A lone glutamate stands out in this site on small ribosomal subunit protein uS15, the only acidic residue on a mostly helical surface rich in lysine and arginine. The binder facing it is an antibody Fv, with residues numbered sequentially along each chain.

Target sequence: MTMTKAKKKEVIEKVSAGPNDTGSSSSQVALLTERIQYLSKHLTNNPKDNSSKRGLSLLISKRKSLLSYLERTNKEEYQKLIKQLGLRK

Starting antibody: VH: QVQLQESGPGLVKPSETLSLTCTVSGFTGDFRDDHWVRQAPGKGLEWLGVIYNGVIPVYNTPFTSRLTISVDTSKNQFSLKLSSVTAADTAVYYCAREDIGRLDHWGQGTLVTVSS VL: EIVLTQSPDFQSVTPKEKVTITCRASQSISSLLHWYQQKPDQSPKLLIKHANVLESGIPSRFSGSGSGTDFTLTINSLEAEDAATYYCQQYNTLPFTFGQGTKLEIK

In silico complex, binder last:
């Protein structure tokens, strides 16, 4: 995981109501999505890195739980978020 | 819309390797997980495995020694290979795409018969 | 492995009746359960996600409820087109597992 503080802020601002909204489910999903993208690209070039494979699996599972919660509790925000992040067509 | 289509031989001899390909179209680059599920004639659905984010395969326990799921991103395909098949492997095989644990896009299914 | 047990296995029903199908998990799965409909010679179709969220395009006569270990799919006024086999599926823990199915036939 190599995301800088500046990159984290940029990702949060893309999906949040404000730059300091770091604890919301949408902000957490956005950060996880960036980490998943980075790690998936890393693994394409390093397919035998088992530590990174375990890390990717955990991030995917955590994002899945947060998205499930969001879709159940705030469908409008869920739909906006998945469109913003390109997670559904 | 995302569409999935299975292809491969409908007849496989015992002890040989069953090999299927799923072609995905309408994909726009989102992060999704691709699955194989099968259904023996007159029976229920059996989950075989997934390849997470195109890179991490996870197999159902009975299949860990025989099942391989792989991806060819240049062709928008993912594949199933099941070795050492028996008559018990006769089933309709489905490919499917996951969104948050749900399999919301399925191929039409292809019957594979294991017979001499 | 989480075992899902559906009830009943089979039910013959009259149009416009209320139909209830249950799914019991061998351990708690929170609300991490989906319902699918499968018509003869077709692939499964998602109906209900996250135990109680209706999938887009699914008629409002379908609903889901439950959490923990006990879940219910309800069809409030059965239509002839609802003749199908229904499966629950948990996504709490890999491997994903399905219930054995509940077949509904129209009388």
């Amino acid at each position: 995981m190599t995301m800088t503080k500046a990159k984290k802020k940029e990702v949060i601002e893309k999906v949040s109501a404000g730059p300091n909204d770091t604890g919301s489910s949408s902000s957490q999903v956005a950060l996880l999505t960036e980490r998943i993208q980075y790690l998936s690209k890393h693994l394409t070039n390093n397919p035998k890195d088992n530590s990174s494979k375990r890390g990717l699996s955990l991030l995917i599972s955590k994002r899945k739980s947060l998205l499930s919660y969001l879709e159940r509790t705030n469908k409008e925000e869920y739909q906006k978020l998945i469109k913003q992040l390109g997670l559904r067509k | 819309q995302v569409q999935l289509q299975e292809s491969g031989p409908g007849l496989v001899k015992p002890s040989e390797t069953l090999s299927l390909t799923c072609t995905v179209s309408g994909f726009t680059g989102d992060f999704r997980d691709d699955h194989w599920v099968r259904q023996a004639p007159g029976k229920g659905l059996e989950w075989l495995g997934v390849i997470y984010n195109g890179v991490i395969p996870v197999y159902n326990t009975p299949f860990t020694s025989r099942l391989t799921i792989s991806v060819d991103t240049s062709k928008n395909q993912f594949s199933l290979k099941l070795s050492s098949v028996t008559a018990a492997d006769t089933a309709v095989y489905y490919c499917a795409r996951e969104d948050i644990g749900r399999l919301d896009h399925w191929g039409q299914g292809t019957l594979v018969t294991v017979s001499s | 492995e989480i075992v899902l047990t559906q009830s009943p296995d089979f039910q013959s029903v009259t149009p416009k009746e209320k139909v209830t199908i249950t799914c019991r998990a061998s351990q708690s799965i929170s609300s991490l359960l989906h319902w699918y409909q499968q018509k003869p010679d077709q692939s499964p179709k998602l109906l209900i996600k996250h135990a109680n969220v209706l999938e887009s395009g699914i008629p409002s006569r379908f609903s889901g409820s439950g959490s923990g270990t006990d879940f219910t799919l309800t069809i409030n006024s059965l239509e002839a087109e609802d003749a199908a086999t229904y499966y629950c599926q948990q996504y709490n823990t890999l491997p994903f597992t399905f219930g054995q199915g509940t077949k509904l036939e129209i009388k």

Every structure and effect on binding described here is computed, not measured. Each variant is compared with its parent, the best design up to that point.

## Light Ser31Phe

What does phenylalanine do in place of light Ser31, which only grazes target Arg72? Predicted affinity increases sharply, and this variant becomes the parent.

The ring lies against target Ser68, Tyr69 and Arg72, and light Asn52 gains a hydrogen bond to that arginine. Hydrogen bonds from heavy Arg102 to target Tyr78 and from light His50 to target Ser68 are lost. Covering helix surface that serine cannot reach probably outweighs those losses.

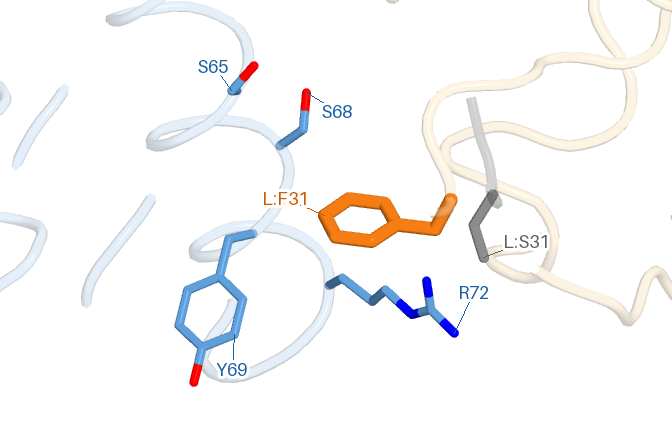
Light Ser31Phe, with the old side chain in gray, the new one in orange, and target Ser65, Ser68, Tyr69 and Arg72 in blue. These views use one predicted model apiece and draw its polar contacts as dashes; a bond that most other predictions lack is treated as absent in the text.

## Heavy Asp99Thr

Heavy Asp99 rests against target Arg88 and forms a salt bridge with it. Can neutral threonine stand in? The change is predicted to be tolerated, and the parent stays. Threonine merely brushes target Tyr78, so the bridge seems to contribute little, as is common for ion pairs that compete with water.

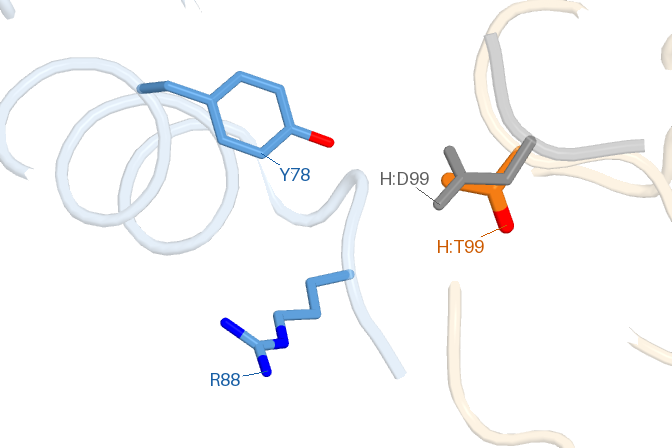
Heavy Asp99Thr with target Tyr78 and Arg88.

## Light Phe31Asp

What if light Phe31, lying across target Ser68, Tyr69 and Arg72, becomes aspartate? This is predicted to be severely damaging, so phenylalanine remains.

Despite its negative charge, aspartate finds no lasting contact. Light Asn52 also loses its hydrogen bond to target Arg72, and heavy Ile56 leaves target Leu43. A short carboxylate is costly to strip of water and probably cannot replace the ring's packing.

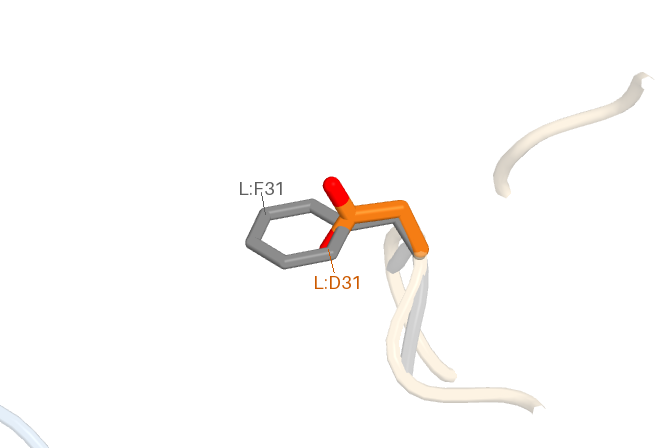
Light Phe31Asp, with the old binder overlaid on the new pose and no target residue near enough to draw.

## Heavy Ile56Thr

Heavy Ile56 touches target Leu43, Lys53 and Leu56. How does the smaller, more polar threonine fare? The modelled interaction is about as strong as before, and the parent is kept. Threonine gives up target Leu43 but still meets Lys53 and Leu56, suggesting that this position need not reach Leu43.

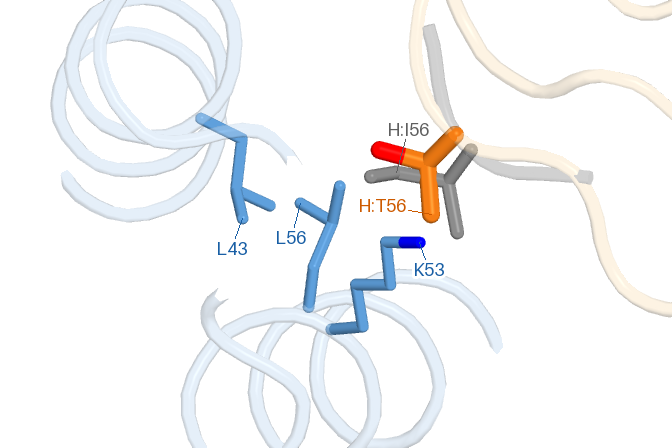
Heavy Ile56Thr beside target Leu43, Lys53 and Leu56.

## Heavy Arg102Tyr

Heavy Arg102 forms a salt bridge with target Glu71, the lone glutamate, but also sits near the positive target Arg88. What follows from swapping it for tyrosine? Predicted affinity decreases, so arginine stays. Tyrosine only skims target Glu71 and Tyr78, and losing the bridge apparently costs more than any relief from repulsion returns.

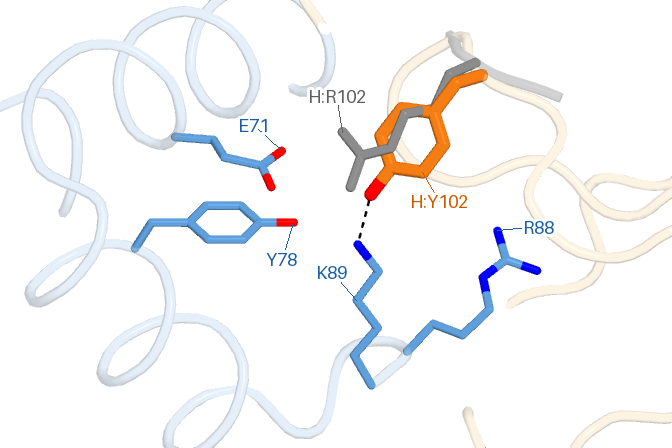
Heavy Arg102Tyr with target Glu71, Tyr78, Arg88 and Lys89.

## Light His50Asp

Light His50 presses against target Ser68 and Glu71 and hydrogen bonds to the latter. How does aspartate compare? It is predicted to destabilize the complex and is not kept.

Aspartate makes a backbone hydrogen bond with target Arg72 but puts negative charge beside Glu71. Light Lys49 stops packing against that glutamate, while light Asn52 and Val53 lose their hydrogen bond and packing, respectively, with target Arg72. Repulsion plausibly unsettles the whole loop.

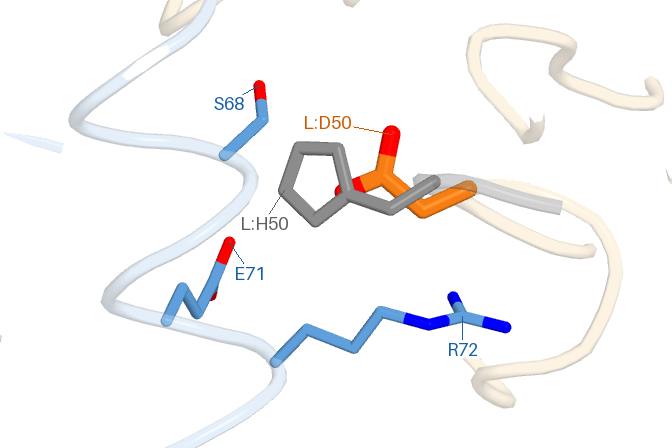
Light His50Asp with target Ser68, Glu71 and Arg72.

## Heavy Ile56Leu

Does it matter if heavy Ile56, against target Leu43, Lys53 and Leu56, becomes its isomer leucine? The modelled interaction gets stronger, and this variant is the new parent.

Leucine keeps target Lys53 and Leu56 and trades Leu43 for Ser57. Isoleucine and threonine both branch next to the backbone, whereas leucine branches one carbon farther out, which may fit this stretch of helix better.

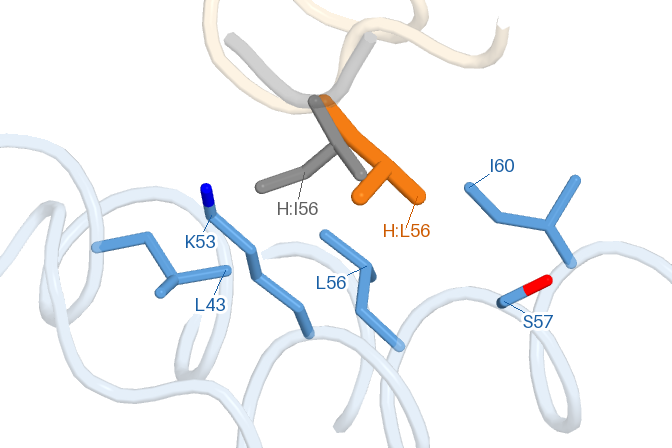
Heavy Ile56Leu among target Leu43, Lys53, Leu56, Ser57 and Ile60.

## Heavy Ile100Thr

Heavy Ile100 nestles among target Lys64, Leu67, Ser68 and Tyr78. What happens with threonine there? Predicted affinity holds about level, and isoleucine is retained. Threonine still contacts target Leu67 and Ser68 and hydrogen bonds to Tyr78, perhaps compensating for its reduced packing.

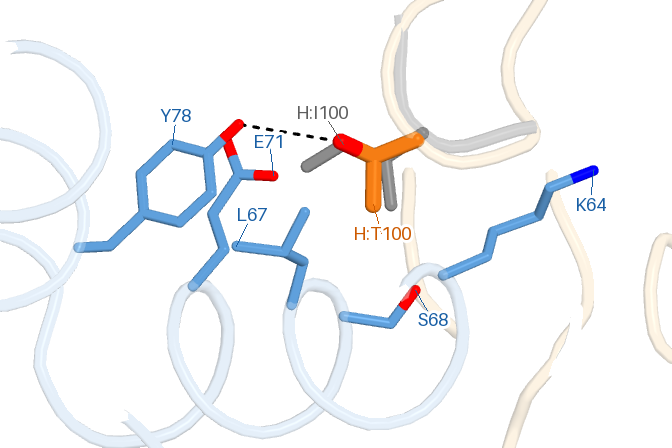
Heavy Ile100Thr with target Lys64, Leu67, Ser68, Glu71 and Tyr78.

## Heavy Phe31Glu

On the heavy chain, Phe31 has no consistent contact with the target. What does glutamate do in its place? The change is predicted to be advantageous and is carried forward.

Glutamate forms a salt bridge with target Arg63, hydrogen bonds to Gln37 and leans on Leu87. Heavy Gly29 and Asp30 also gain backbone-to-backbone hydrogen bonds with target Arg88 and Gly86, respectively. The benefit likely comes from both the matched polar partners and the loop settling against the target's tail.

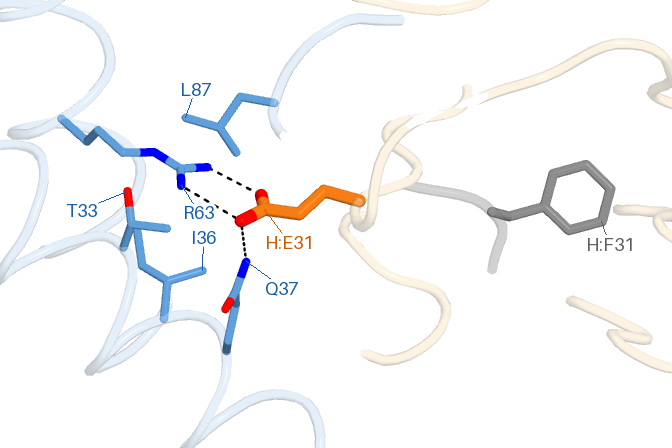
Heavy Phe31Glu, with the old binder overlaid on the new pose, near target Thr33, Ile36, Gln37, Arg63 and Leu87.

## Light Phe31Arg

Can arginine take over from light Phe31 on target Ser68, Tyr69 and Arg72? It is predicted to be tolerated, though the parent stays.

Arginine lies against target Arg72 despite their like charges. Light His50 regains its hydrogen bond to target Ser68, and heavy Tyr52 picks up packing against target Lys64. Taken with serine and aspartate, this suggests that size and reach matter more here than aromaticity.

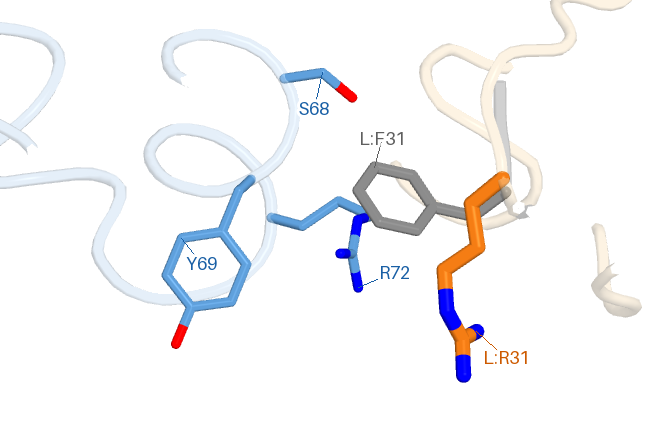
Light Phe31Arg beside target Ser68, Tyr69 and Arg72.

## Light Ala51Leu

Light Ala51 has only glancing contact with target Arg72. Does the larger leucine make a difference? Predicted affinity is essentially unchanged, so alanine stays. Leucine's contact is just as faint, suggesting that extra bulk here finds little surface to cover.

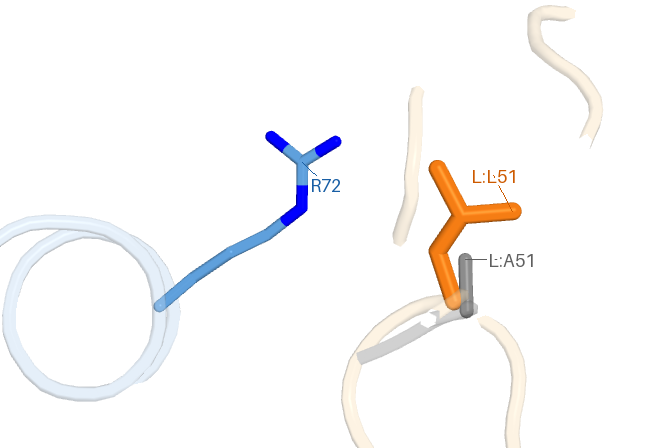
Light Ala51Leu near target Arg72.

## Heavy Ile100Met

How does flexible methionine compare with heavy Ile100, which contacts target Lys64, Leu67, Ser68 and Tyr78? The modelled interaction is much the same, and the parent stands.

Methionine keeps only target Leu67. Meanwhile heavy Arg97 meets target Lys89 and heavy Arg102 hydrogen bonds to target Tyr78, which may balance the loss.

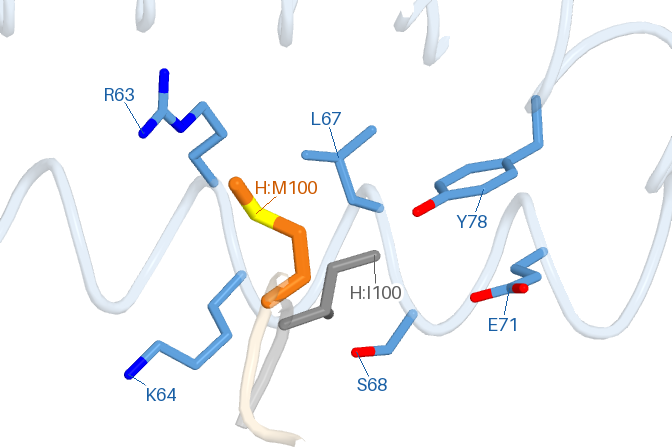
Heavy Ile100Met with target Arg63, Lys64, Leu67, Ser68, Glu71 and Tyr78.

## Light Asn52Ser

In the current parent, light Asn52 only grazes target Arg72. What does shortening it to serine do? The change is predicted to be neutral and is not adopted. Serine grazes the same arginine, so this side chain seems peripheral. The backbone bond between heavy Gly29 and target Arg88 disappears at no evident cost.

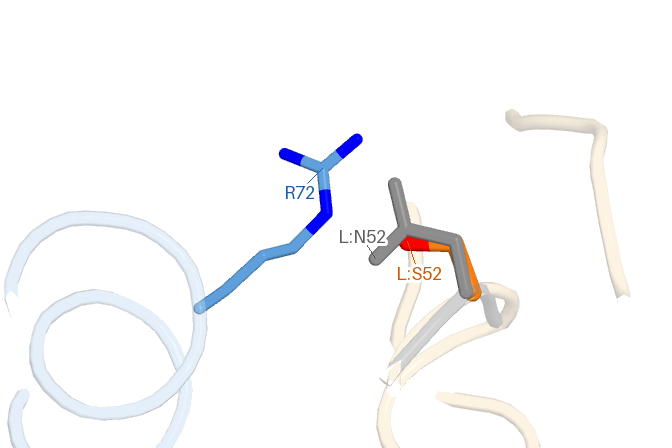
Light Asn52Ser near target Arg72.

## Heavy Ile100Trp

What if bulky tryptophan replaces heavy Ile100 among target Lys64, Leu67, Ser68 and Tyr78? It is predicted to be tolerated, leaving the parent in place.

Tryptophan contacts target Leu67, Tyr78, Ile82 and Leu87, with a hydrogen bond to Tyr78 and a backbone one to Ser68. Heavy Asp99 regains its salt bridge with target Arg88. However, heavy Gly29 and Asp30 lose their backbone bonds to the target's tail, and heavy Glu31 leaves target Leu87. Gains in one loop may cancel losses in the other.

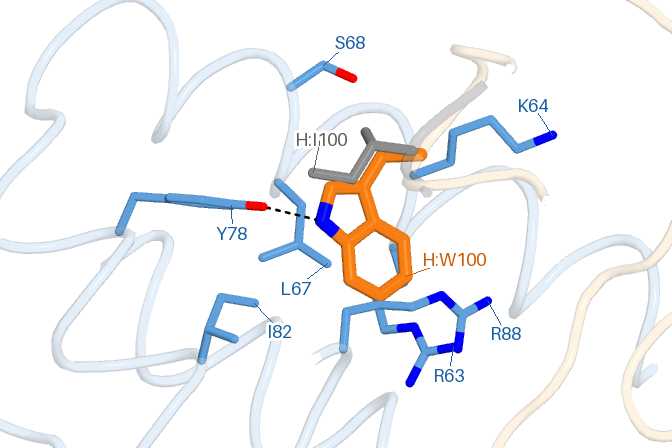
Heavy Ile100Trp with target Arg63, Lys64, Leu67, Ser68, Tyr78, Ile82 and Arg88.

## Heavy Ile100Thr alongside heavy Glu31

Heavy Ile100 still touches target Lys64, Leu67, Ser68 and Tyr78. Does threonine behave differently now that the parent carries heavy Glu31? Predicted affinity again hardly moves, and isoleucine stays. Threonine repeats its packing on target Leu67 and Ser68 and its hydrogen bond to Tyr78, apparently making the same even trade.

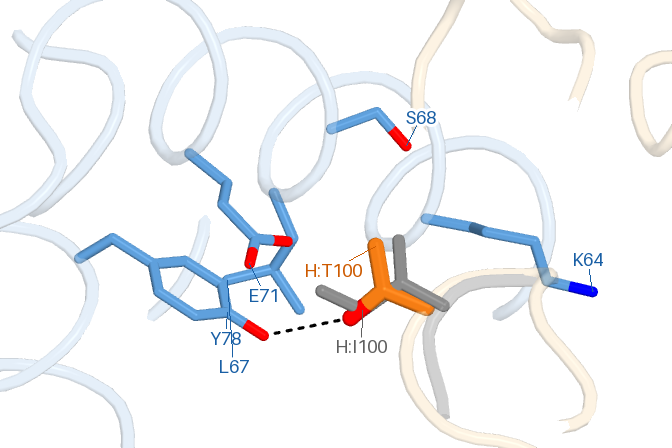
Heavy Ile100Thr among target Lys64, Leu67, Ser68, Glu71 and Tyr78.

## Heavy Val55Phe

Heavy Val55 sits against target Ser40, Leu43 and Thr44. How does phenylalanine suit that spot? The modelled interaction gets weaker, so valine remains.

The ring keeps target Ser40 and Leu43 and swaps Thr44 for Leu56, while light Leu32 gains contact with target Ser65. But heavy Asn53 loses its hydrogen bond to target Ser40, and heavy Gly29 and Asp30 lose theirs to the target's tail. The added bulk probably nudges neighboring loops out of position.

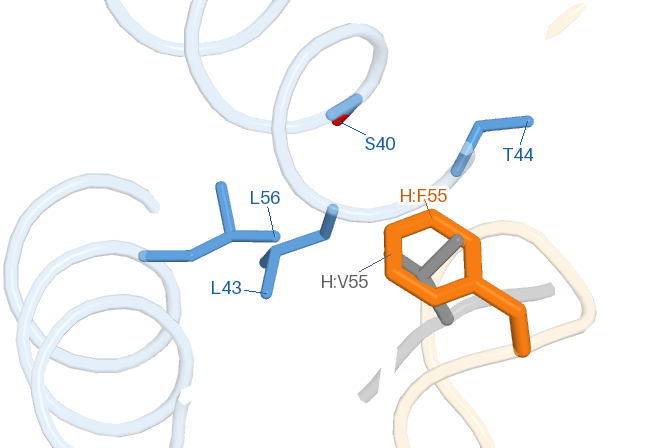
Heavy Val55Phe with target Ser40, Leu43, Thr44 and Leu56.

## Heavy Asp99Ser

Heavy Asp99 now rests against target Lys89. What comes of replacing it with serine? The change is predicted to be tolerated, and the parent is kept. Serine scarcely reaches target Tyr78 and Lys89. As with threonine, the charge here appears dispensable.

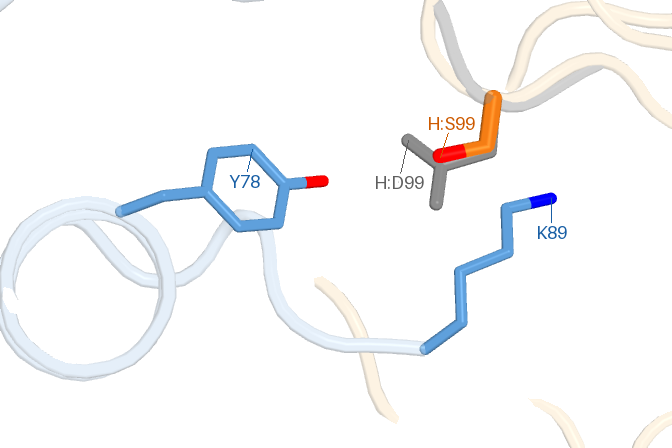
Heavy Asp99Ser with target Tyr78 and Lys89.

## What the predictions favor

The best design combines light Ser31Phe with heavy Phe31Glu/Ile56Leu. Its predicted affinity is far higher than that of the starting antibody, and its interface is modelled with confidence.

Best design: VH: QVQLQESGPGLVKPSETLSLTCTVSGFTGDERDDHWVRQAPGKGLEWLGVIYNGVLPVYNTPFTSRLTISVDTSKNQFSLKLSSVTAADTAVYYCAREDIGRLDHWGQGTLVTVSS VL: EIVLTQSPDFQSVTPKEKVTITCRASQSISFLLHWYQQKPDQSPKLLIKHANVLESGIPSRFSGSGSGTDFTLTINSLEAEDAATYYCQQYNTLPFTFGQGTKLEIK

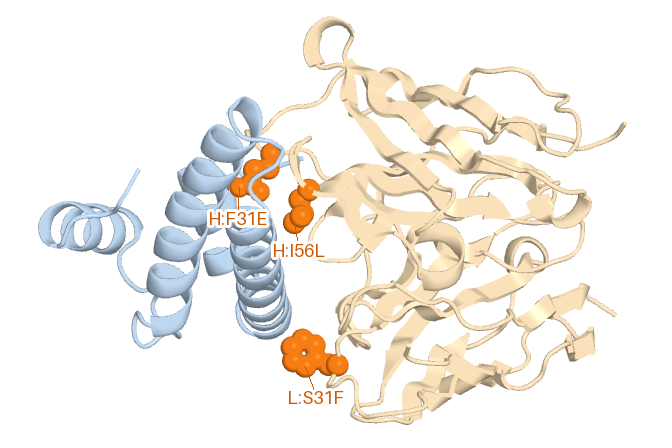
The whole final complex, with the target in pale blue, the binder in pale orange and side chains that differ from the start as orange spheres.

Around target Glu71 and Arg72, the predictions favor a large side chain at light 31, with phenylalanine and arginine performing alike. They also favor partners for Glu71: a positive charge at heavy 102 and a hydrogen-bonding histidine at light 50. Elsewhere they prefer glutamate at heavy 31 to meet target Arg63 and Gln37, compact valine at heavy 55, and leucine at heavy 56.

Heavy 100 accepts varied side chains, all of which keep contact with target Leu67. Heavy 99, light 51 and light 52 are indifferent to the changes tried.

The models argue against a bulky ring at heavy 55, giving up the charge at heavy 102, and aspartate at light 31 or 50. Even on this positively charged target, an added acid is predicted to help only where it reaches a partner, keeps clear of target Glu71 and displaces no useful packing.